Mutating a nanobody against ribosomal protein S17

The target is ribosomal protein S17 from Sordariomycetes, possibly a single domain of it: MSSPVAKAARRVTTELRGVVVSAGLMEKTVKVRVGGQKWNKTVNKWFADPKHYLVHDPNSSLRTGDIVSIAPGWPTSQHKRHVIKEIIAPYGVPASERPPVPTLEERIADYEAKKAAKDERRADRRQEEENKRREEKRLVNEKKEAKRQAWEEAQQKHKLDTSTSDVD

The starting nanobody (VHH) is: EVQLVESGGGLVQAGGSLRLSCAASGSTFGPGVRRWYRQAPGKQRELVASINHQGYIDYVDSVKGRFTISRDNAENTLYLQMNSLKPEDTAVYYCWDLYQVPDFYDYWGQGTQVTVSS

In silico complex, binder last:
Amino acid sequence: MSSPVAKAARRVTTELRGVVVSAGLMEKTVKVRVGGQKWNKTVNKWFADPKHYLVHDPNSSLRTGDIVSIAPGWPTSQHKRHVIKEIIAPYGVPASERPPVPTLEERIADYEAKKAAKDERRADRRQEEENKRREEKRLVNEKKEAKRQAWEEAQQKHKLDTSTSDVD
Amino acid sequence: EVQLVESGGGLVQAGGSLRLSCAASGSTFGPGVRRWYRQAPGKQRELVASINHQGYIDYVDSVKGRFTISRDNAENTLYLQMNSLKPEDTAVYYCWDLYQVPDFYDYWGQGTQVTVSS
Repeated sequence: MSSPVAKAARRVTTELRGVVVSAGLMEKTVKVRVGGQKWNKTVNKWFADPKHYLVHDPNSSLRTGDIVSIAPGWPTSQHKRHVIKEIIAPYGVPASERPPVPTLEERIADYEAKKAAKDERRADRRQEEENKRREEKRLVNEKKEAKRQAWEEAQQKHKLDTSTSDVD
Repeated sequence: EVQLVESGGGLVQAGGSLRLSCAASGSTFGPGVRRWYRQAPGKQRELVASINHQGYIDYVDSVKGRFTISRDNAENTLYLQMNSLKPEDTAVYYCWDLYQVPDFYDYWGQGTQVTVSS
């Protein structure tokens, strides 16, 4: 059994090959069937055991029937853990006449740009919330100061009234 | 199980022509995409031409108009007609095929040397 580091390295570099069995049902997502085999102990034989993967197709380059290479990608959702790497055998129209499949470098750059934009929006929201808290605290303090000043003015007026006014 | 054998390479002067052949021996089962690649000394192997099962053809820009890929399904043979050869075309040329058993595997020929002298 591979070490955790070897498993991680294999995930990043390991590719699978299969056929696109559905495209266009979900936004920028295709389903790819990858062949496989499973040992059946009852009859002591290998049987077909194909597996299906949900694959991210960011430029909608894939068509049903395409033979493709897919690789583990950065998570795009809980269920979509693979991304298109290459169209090996396009069904019909050549790959050169389709929206291009992004290179690894392009995907990384796009991911980093999106992450930076998201982090910036979070930072802006935190600053805005902090500014609101400061403003609320300032308003509360101004109200307290106004009450204190009003109380002091009332106290000063009371002293003047008792000192200079007749009781009246 | 499947062997790909290239032939037709050699030495030719600039402006000349060569026709490469790639015969596939044994049983073939796959999606029908066939390709030629080439690798010049010190460079990465590059795609030259591709033809799919429906007859759609694609070429690298540097050979468009000069090279023609074709195939003969009855003879199980892939061809590359190379005209107006340039010294830049000097490389080892490889035949490529894709098979499914049950996963997809690519098979490569041993390569044939093409040398274009000025």

The site on the target includes the strand residues Arg17 to Val19, Ile67 and Glu86 to Ala89, along with the loop residues Gly35, Gly36 and Pro90 to Ser96. Numbering is sequential along each chain and follows no antibody scheme. All structures and binding outcomes here are in silico predictions from a model, not measurements. Each round is compared with the baseline, the best design so far. The first baseline is the starting nanobody, which the model cannot place reliably on the target.

1. The mutation p.Gly32Arg, in CDR1, is predicted to weaken binding. It replaces a flexible glycine with a long, positively charged side chain. Neither version has a dependable position on the target, so no contact explains the result.

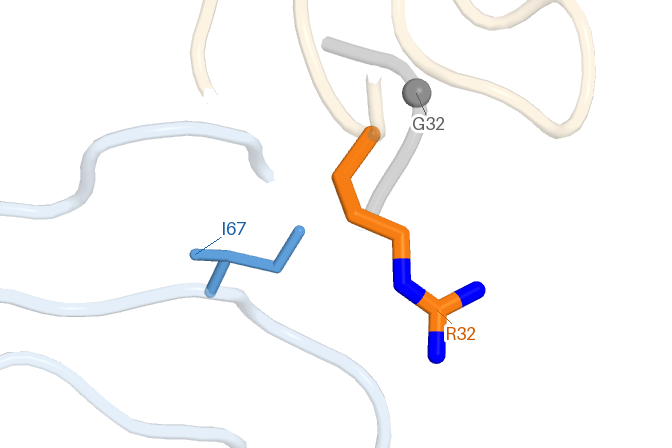
Close-up of p.Gly32Arg with target Ile67, showing the old side chain in gray, the new one in orange and the target in blue. In every panel, a dashed line is a polar contact in that particular model; the text counts only contacts that most of the models share.

2. With p.Arg35Val in CDR1 and p.His53Leu in CDR2, the modelled interface deteriorates. Both mutations exchange a polar side chain for a hydrophobic one. The placement stays uncertain, and their effects cannot be separated.

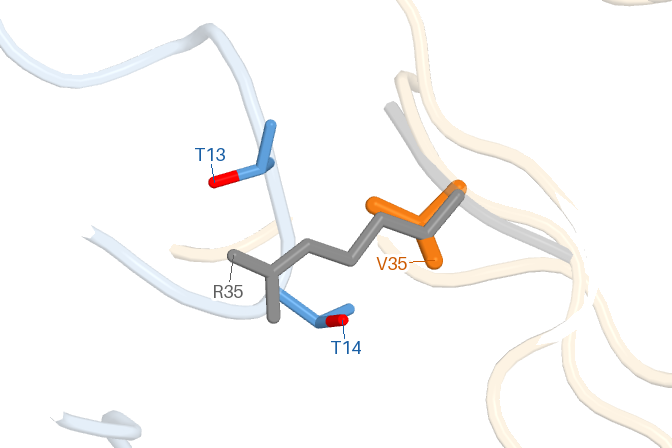
Close-up of p.Arg35Val with target Thr13 and Thr14.

3. The CDR2 pair p.His53Thr and p.Asp58Val is predicted to weaken binding. A ring and a negative charge give way to small, branched side chains, but there are no trustworthy contacts to compare.

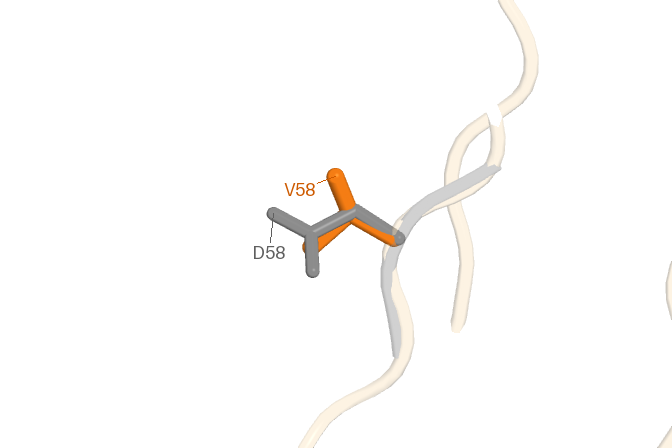
Close-up of p.Asp58Val, with no target residue near enough to draw.

4. In CDR3, p.Phe104Trp makes the modelled interface deteriorate. The position stays aromatic and grows larger. With the binding geometry unresolved, it is unclear whether size is the problem.

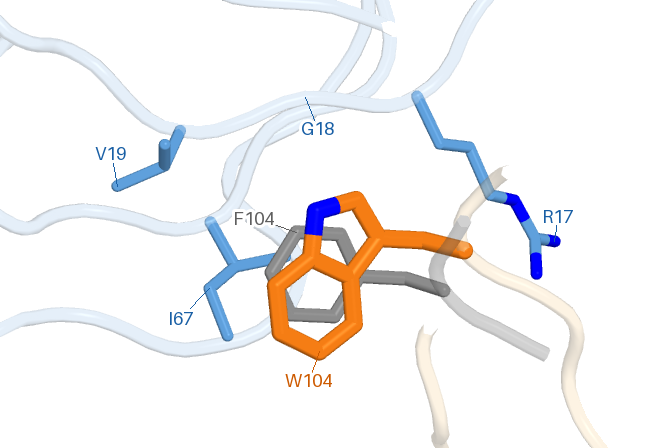
Close-up of p.Phe104Trp with target Arg17, Gly18, Val19 and Ile67.

5. Combining p.Val33Lys in CDR1 with p.Phe104Trp is predicted to weaken binding. Adding a positive charge alongside the larger ring still leaves the nanobody without a convincing fit.

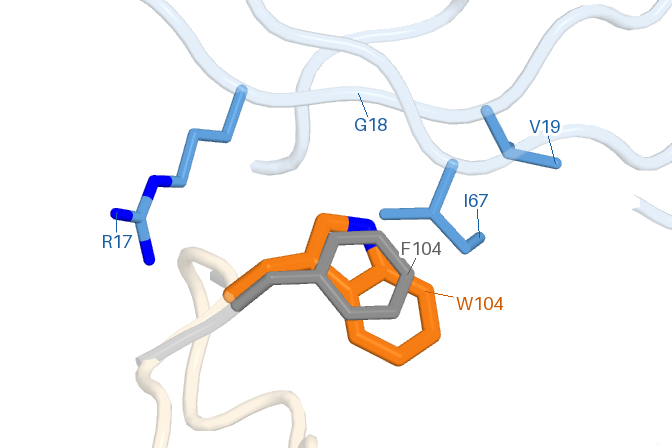
The p.Phe104Trp mutation beside target Arg17, Gly18, Val19 and Ile67.

6. With p.Phe104Ile and p.Asp106Arg, both in CDR3, the modelled interface deteriorates. The loop loses an aromatic ring and has a charge reversed. The complex is too uncertain to show which change matters.

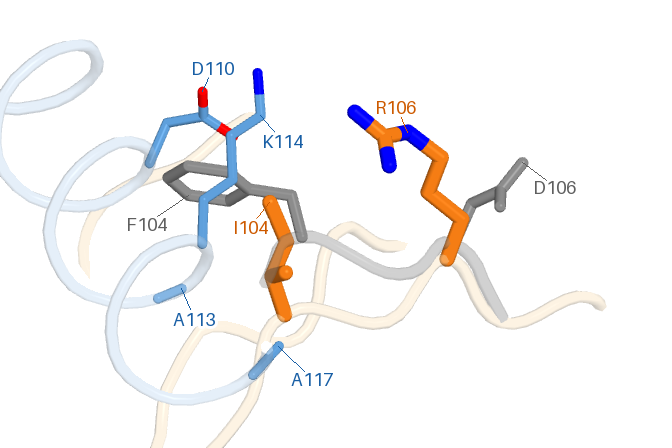
Close-up of p.Phe104Ile and p.Asp106Arg with target Asp110, Ala113, Lys114 and Ala117.

7. Together, p.His53Leu and p.Tyr56Ile are predicted to weaken binding. CDR2 trades two rings capable of hydrogen bonding for aliphatic side chains, and again no reliable arrangement emerges.

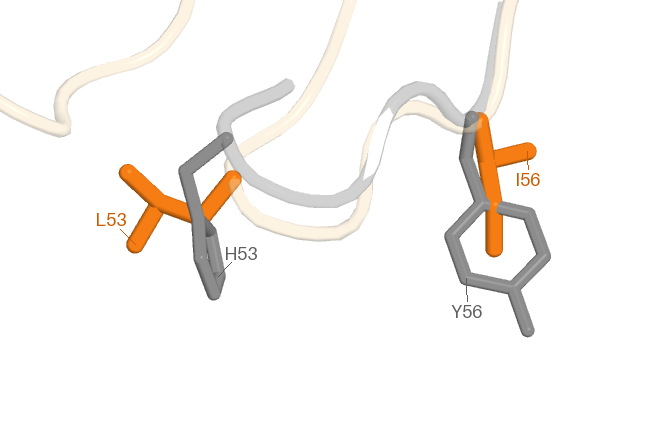
Close-up of p.His53Leu and p.Tyr56Ile, with no target residue within drawing range.

8. After p.Asp58Glu in CDR2, the modelled interface deteriorates. The negative charge is kept and extended by one methylene group. No dependable contacts are available to say why that hurts.

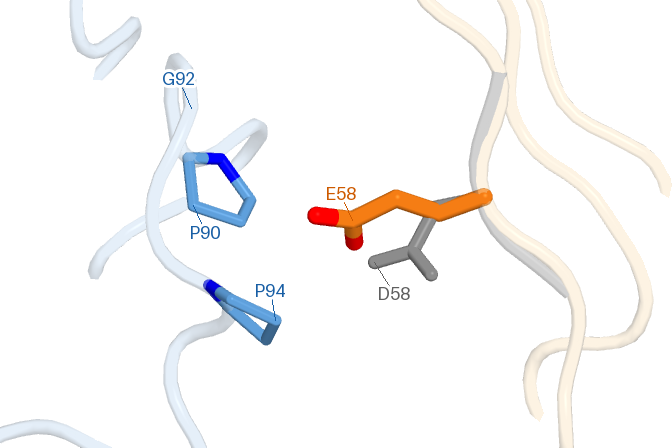
Close-up of p.Asp58Glu with target Pro90, Gly92 and Pro94.

9. The CDR3 mutation p.Val101Tyr is predicted to weaken binding. A compact side chain becomes a large phenolic one, and the placement remains unsettled. The starting nanobody is still the baseline.

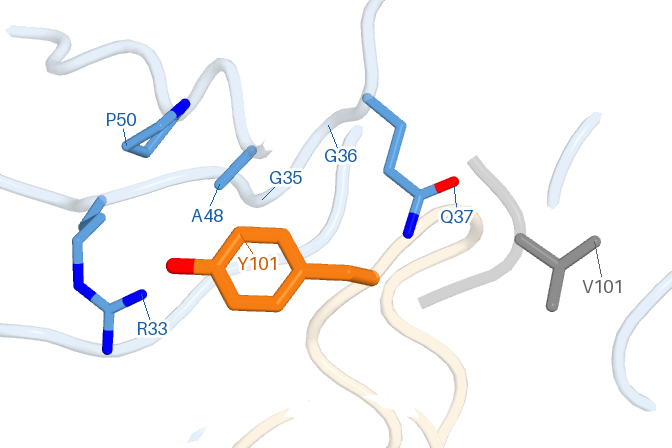
Close-up of p.Val101Tyr with target Arg33, Gly35, Gly36, Gln37, Ala48 and Pro50.

10. The CDR1 mutation p.Arg35Lys is predicted to strengthen binding. The nanobody now has a credible position, in which its Lys35 donates a hydrogen bond to the backbone of target Ile88. Lysine keeps the positive charge that valine removes in round 2, but ends in a smaller group than arginine does. That compact tip may fit better against the target strand, although there is no reliable arginine geometry for comparison. Lys35 is carried forward.

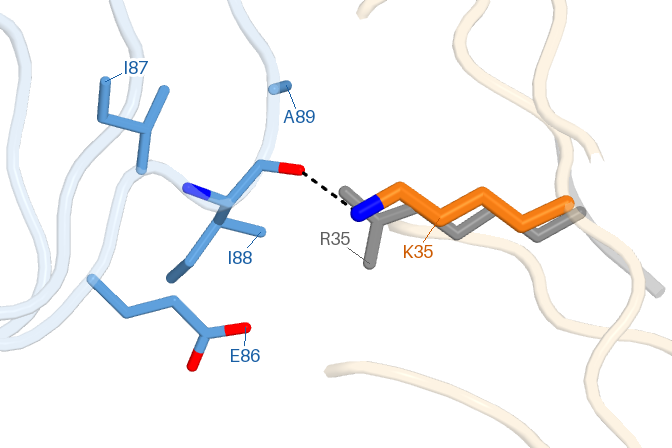
Close-up of p.Arg35Lys with target Glu86, Ile87, Ile88 and Ala89.

11. With p.Asn52Thr and p.Tyr56Ile in CDR2, the modelled interface improves. Binder Asn52 hydrogen bonds to the backbone of target Gly92, whereas Thr52 rests against target Ala89 and Pro90. Binder Ile56 keeps the tyrosine's contacts with target Gly92 and Pro94 and adds Pro90 and Tyr91. Elsewhere, binder Asp58 gains a hydrogen bond to the backbone of target Ala95, while binder His53 leaves target Tyr91 and binder Leu98 leaves target Ile88. Short, branched side chains plausibly suit this proline-rich stretch, but neither mutation can be credited alone. Ile56 also appears in round 7, with a different partner and baseline, so a setback for a pair need not rule out its members. Both mutations join the baseline.

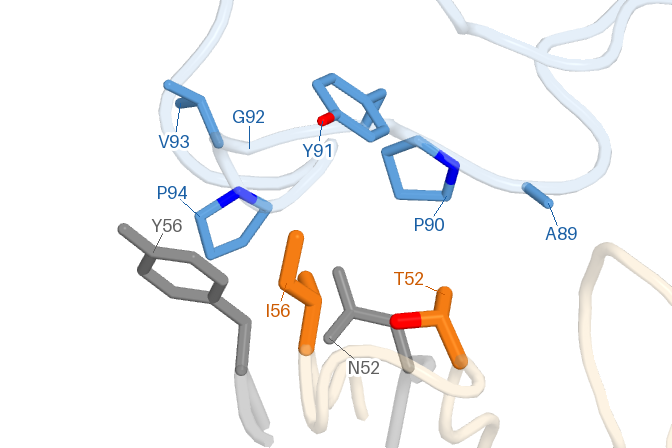
Close-up of p.Asn52Thr and p.Tyr56Ile with target Ala89 through Pro94.

12. Applied to this baseline, p.Gly32Arg is predicted to strengthen binding. Binder Gly32 only grazes target Ile67 and Ala89, while Arg32 lies against Ile67, presumably using the hydrocarbon part of its side chain. Binder Leu98 loses its own packing against that isoleucine, and binder Gln54 loses a hydrogen bond to the backbone of target Gly92. The same mutation is unfavorable in round 1, which suggests that arginine helps only once the intervening mutations have positioned the nanobody. The baseline now carries Arg32, Lys35, Thr52 and Ile56.

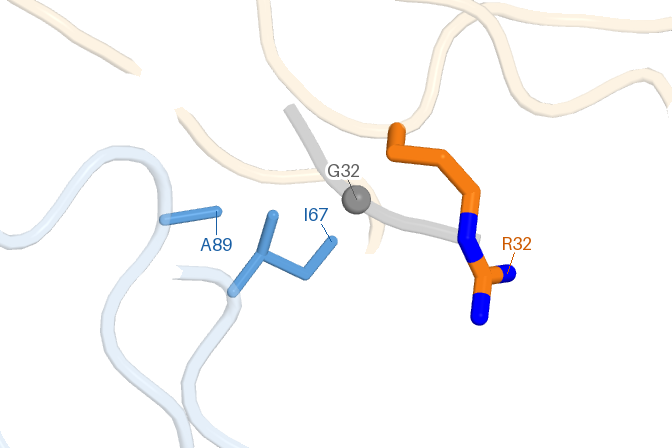
Close-up of p.Gly32Arg with target Ile67 and Ala89.

13. With p.Val33Tyr in CDR1, the modelled interface deteriorates sharply. Binder Val33 sits against target Ala89, and with tyrosine there the model can no longer place the nanobody with confidence. The likely reason is that the ring is too large for a space that valine fills. Val33 stays.

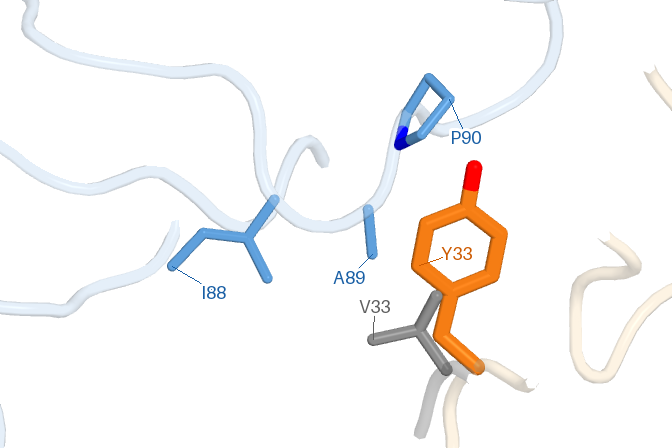
Close-up of p.Val33Tyr with target Ile88, Ala89 and Pro90.

14. The CDR2 mutation p.Ile56Phe is predicted to weaken binding greatly. In the current baseline, Ile56 contacts target Gly92 and Pro94, while Phe56 contacts Tyr91 and Gly92. The losses spread to other binder residues: Lys35 gives up a salt bridge with target Glu86, Thr52 comes away from target Pro90, and Asp58 comes away from target Pro94. A new hydrogen bond from binder Asp103 to the backbone of target Gly36 does not compensate. The rigid ring may shift the whole nanobody, a reading consistent with the removal of tyrosine in round 11. Ile56 is retained.

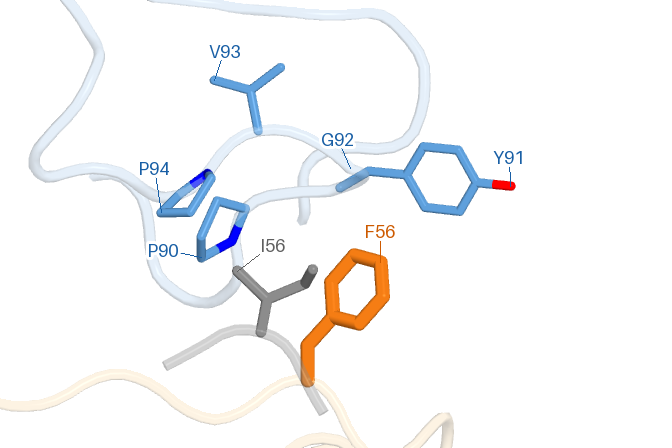
Close-up of p.Ile56Phe with target Pro90 through Pro94.

15. After p.Thr52Ile in CDR2, the modelled interface deteriorates severely. Ile52 keeps the threonine's contact with target Ala89 but loses Pro90. Binder Gln54 separates from target Tyr91, and binder Asp58 loses both its packing against target Pro94 and its hydrogen bond to the backbone of target Ala95. Isoleucine is branched like threonine, but larger and without a hydroxyl, and it may push CDR2 away from the target loop. The baseline keeps Thr52.

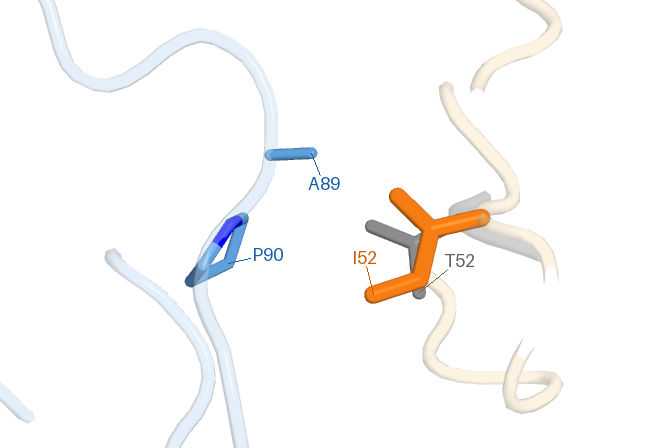
Close-up of p.Thr52Ile with target Ala89 and Pro90.

16. In CDR3, p.Asp103Asn leaves predicted binding about the same. Both side chains merely brush target Gly35 and Gly36, so the negative charge appears to contribute little here. The mutation is not carried forward.

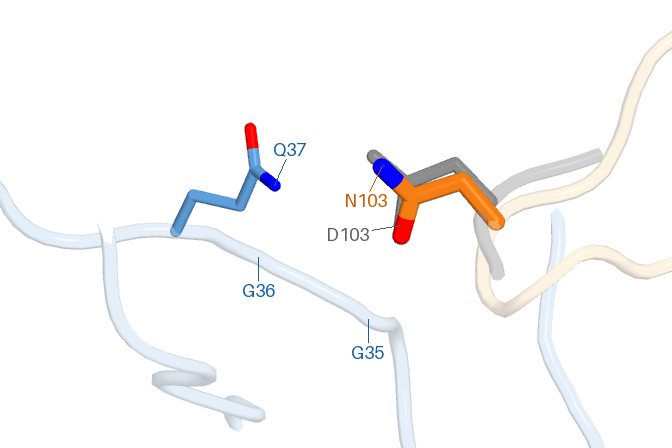
Close-up of p.Asp103Asn with target Gly35, Gly36 and Gln37.

17. With p.Asp103Thr, the modelled interface is essentially unchanged. Threonine settles against target Gly35, where aspartate makes only glancing contact, but closer contact brings no evident benefit. The baseline keeps Asp103.

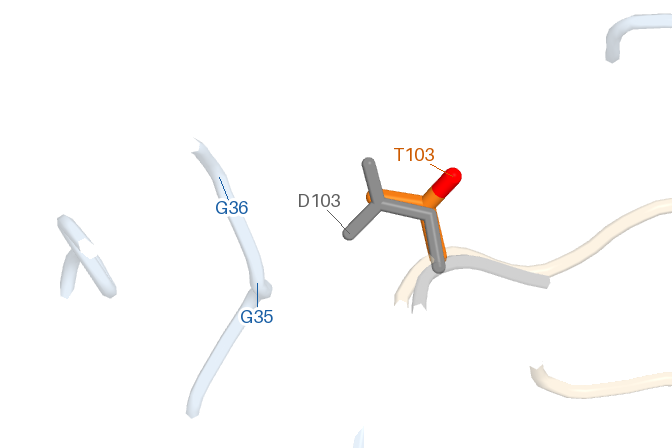
Close-up of p.Asp103Thr with target Gly35 and Gly36.

18. The CDR3 mutation p.Leu98Gly is predicted to weaken binding drastically. Binder Leu98 only skims target Arg17, Ile67 and Ile88, yet the glycine variant has no reliable placement. Such light contacts do not explain so large a loss. Leucine may support neighboring binder side chains, or glycine may make CDR3 too flexible. Leu98 stays.

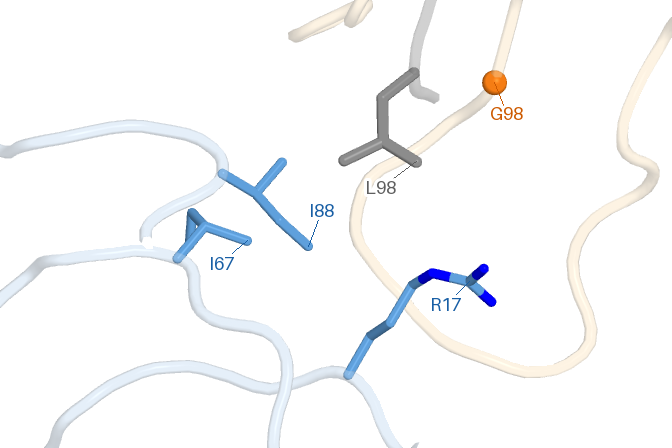
Close-up of p.Leu98Gly with target Arg17, Ile67 and Ile88.

The best design overall comes from round 12 and carries p.Gly32Arg, p.Arg35Lys, p.Asn52Thr and p.Tyr56Ile. It is predicted to bind far better than the starting nanobody, although confidence in its interface is only moderate.

Its sequence is: EVQLVESGGGLVQAGGSLRLSCAASGSTFGPRVRKWYRQAPGKQRELVASITHQGIIDYVDSVKGRFTISRDNAENTLYLQMNSLKPEDTAVYYCWDLYQVPDFYDYWGQGTQVTVSS

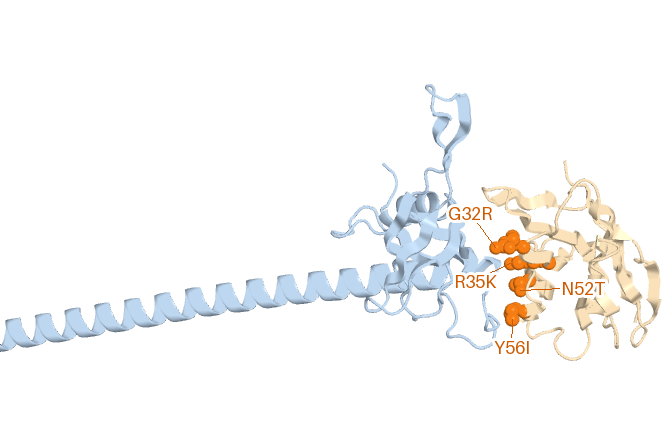
The whole final complex, with the target in pale blue, the binder in pale orange and the side chains that differ from the start as orange spheres.

Along the target's strands, the predictions favor nonpolar packing combined with complementary charges. Binder position 35 does best with lysine, which pairs with target Glu86 and hydrogen bonds to the backbone of target Ile88. Position 33 suits a small hydrophobic residue such as valine against target Ala89, and position 32 benefits from arginine against target Ile67 once the other mutations are present. In the final model, binder Trp96 also meets target Ile88, binder Phe104 covers target Arg17 to Val19 and Ile67, and binder Asp106 forms a salt bridge with target Arg17. Those aromatic and acidic side chains look worth keeping, though none is varied in a reliably placed baseline.

Along the target stretch from Ala89 to Ser96, the predictions favor compact, branched side chains, with threonine at binder position 52 and isoleucine at 56. These go with binder Gln54 resting on target Tyr91, and with binder Asp58 hydrogen bonding to the backbone of target Ala95 and Ser96 and to the serine's side chain. Binder position 103 tolerates aspartate, asparagine or threonine. The changes to avoid, on these predictions, are extra bulk at binder positions 33, 52 and 56, and glycine in place of Leu98.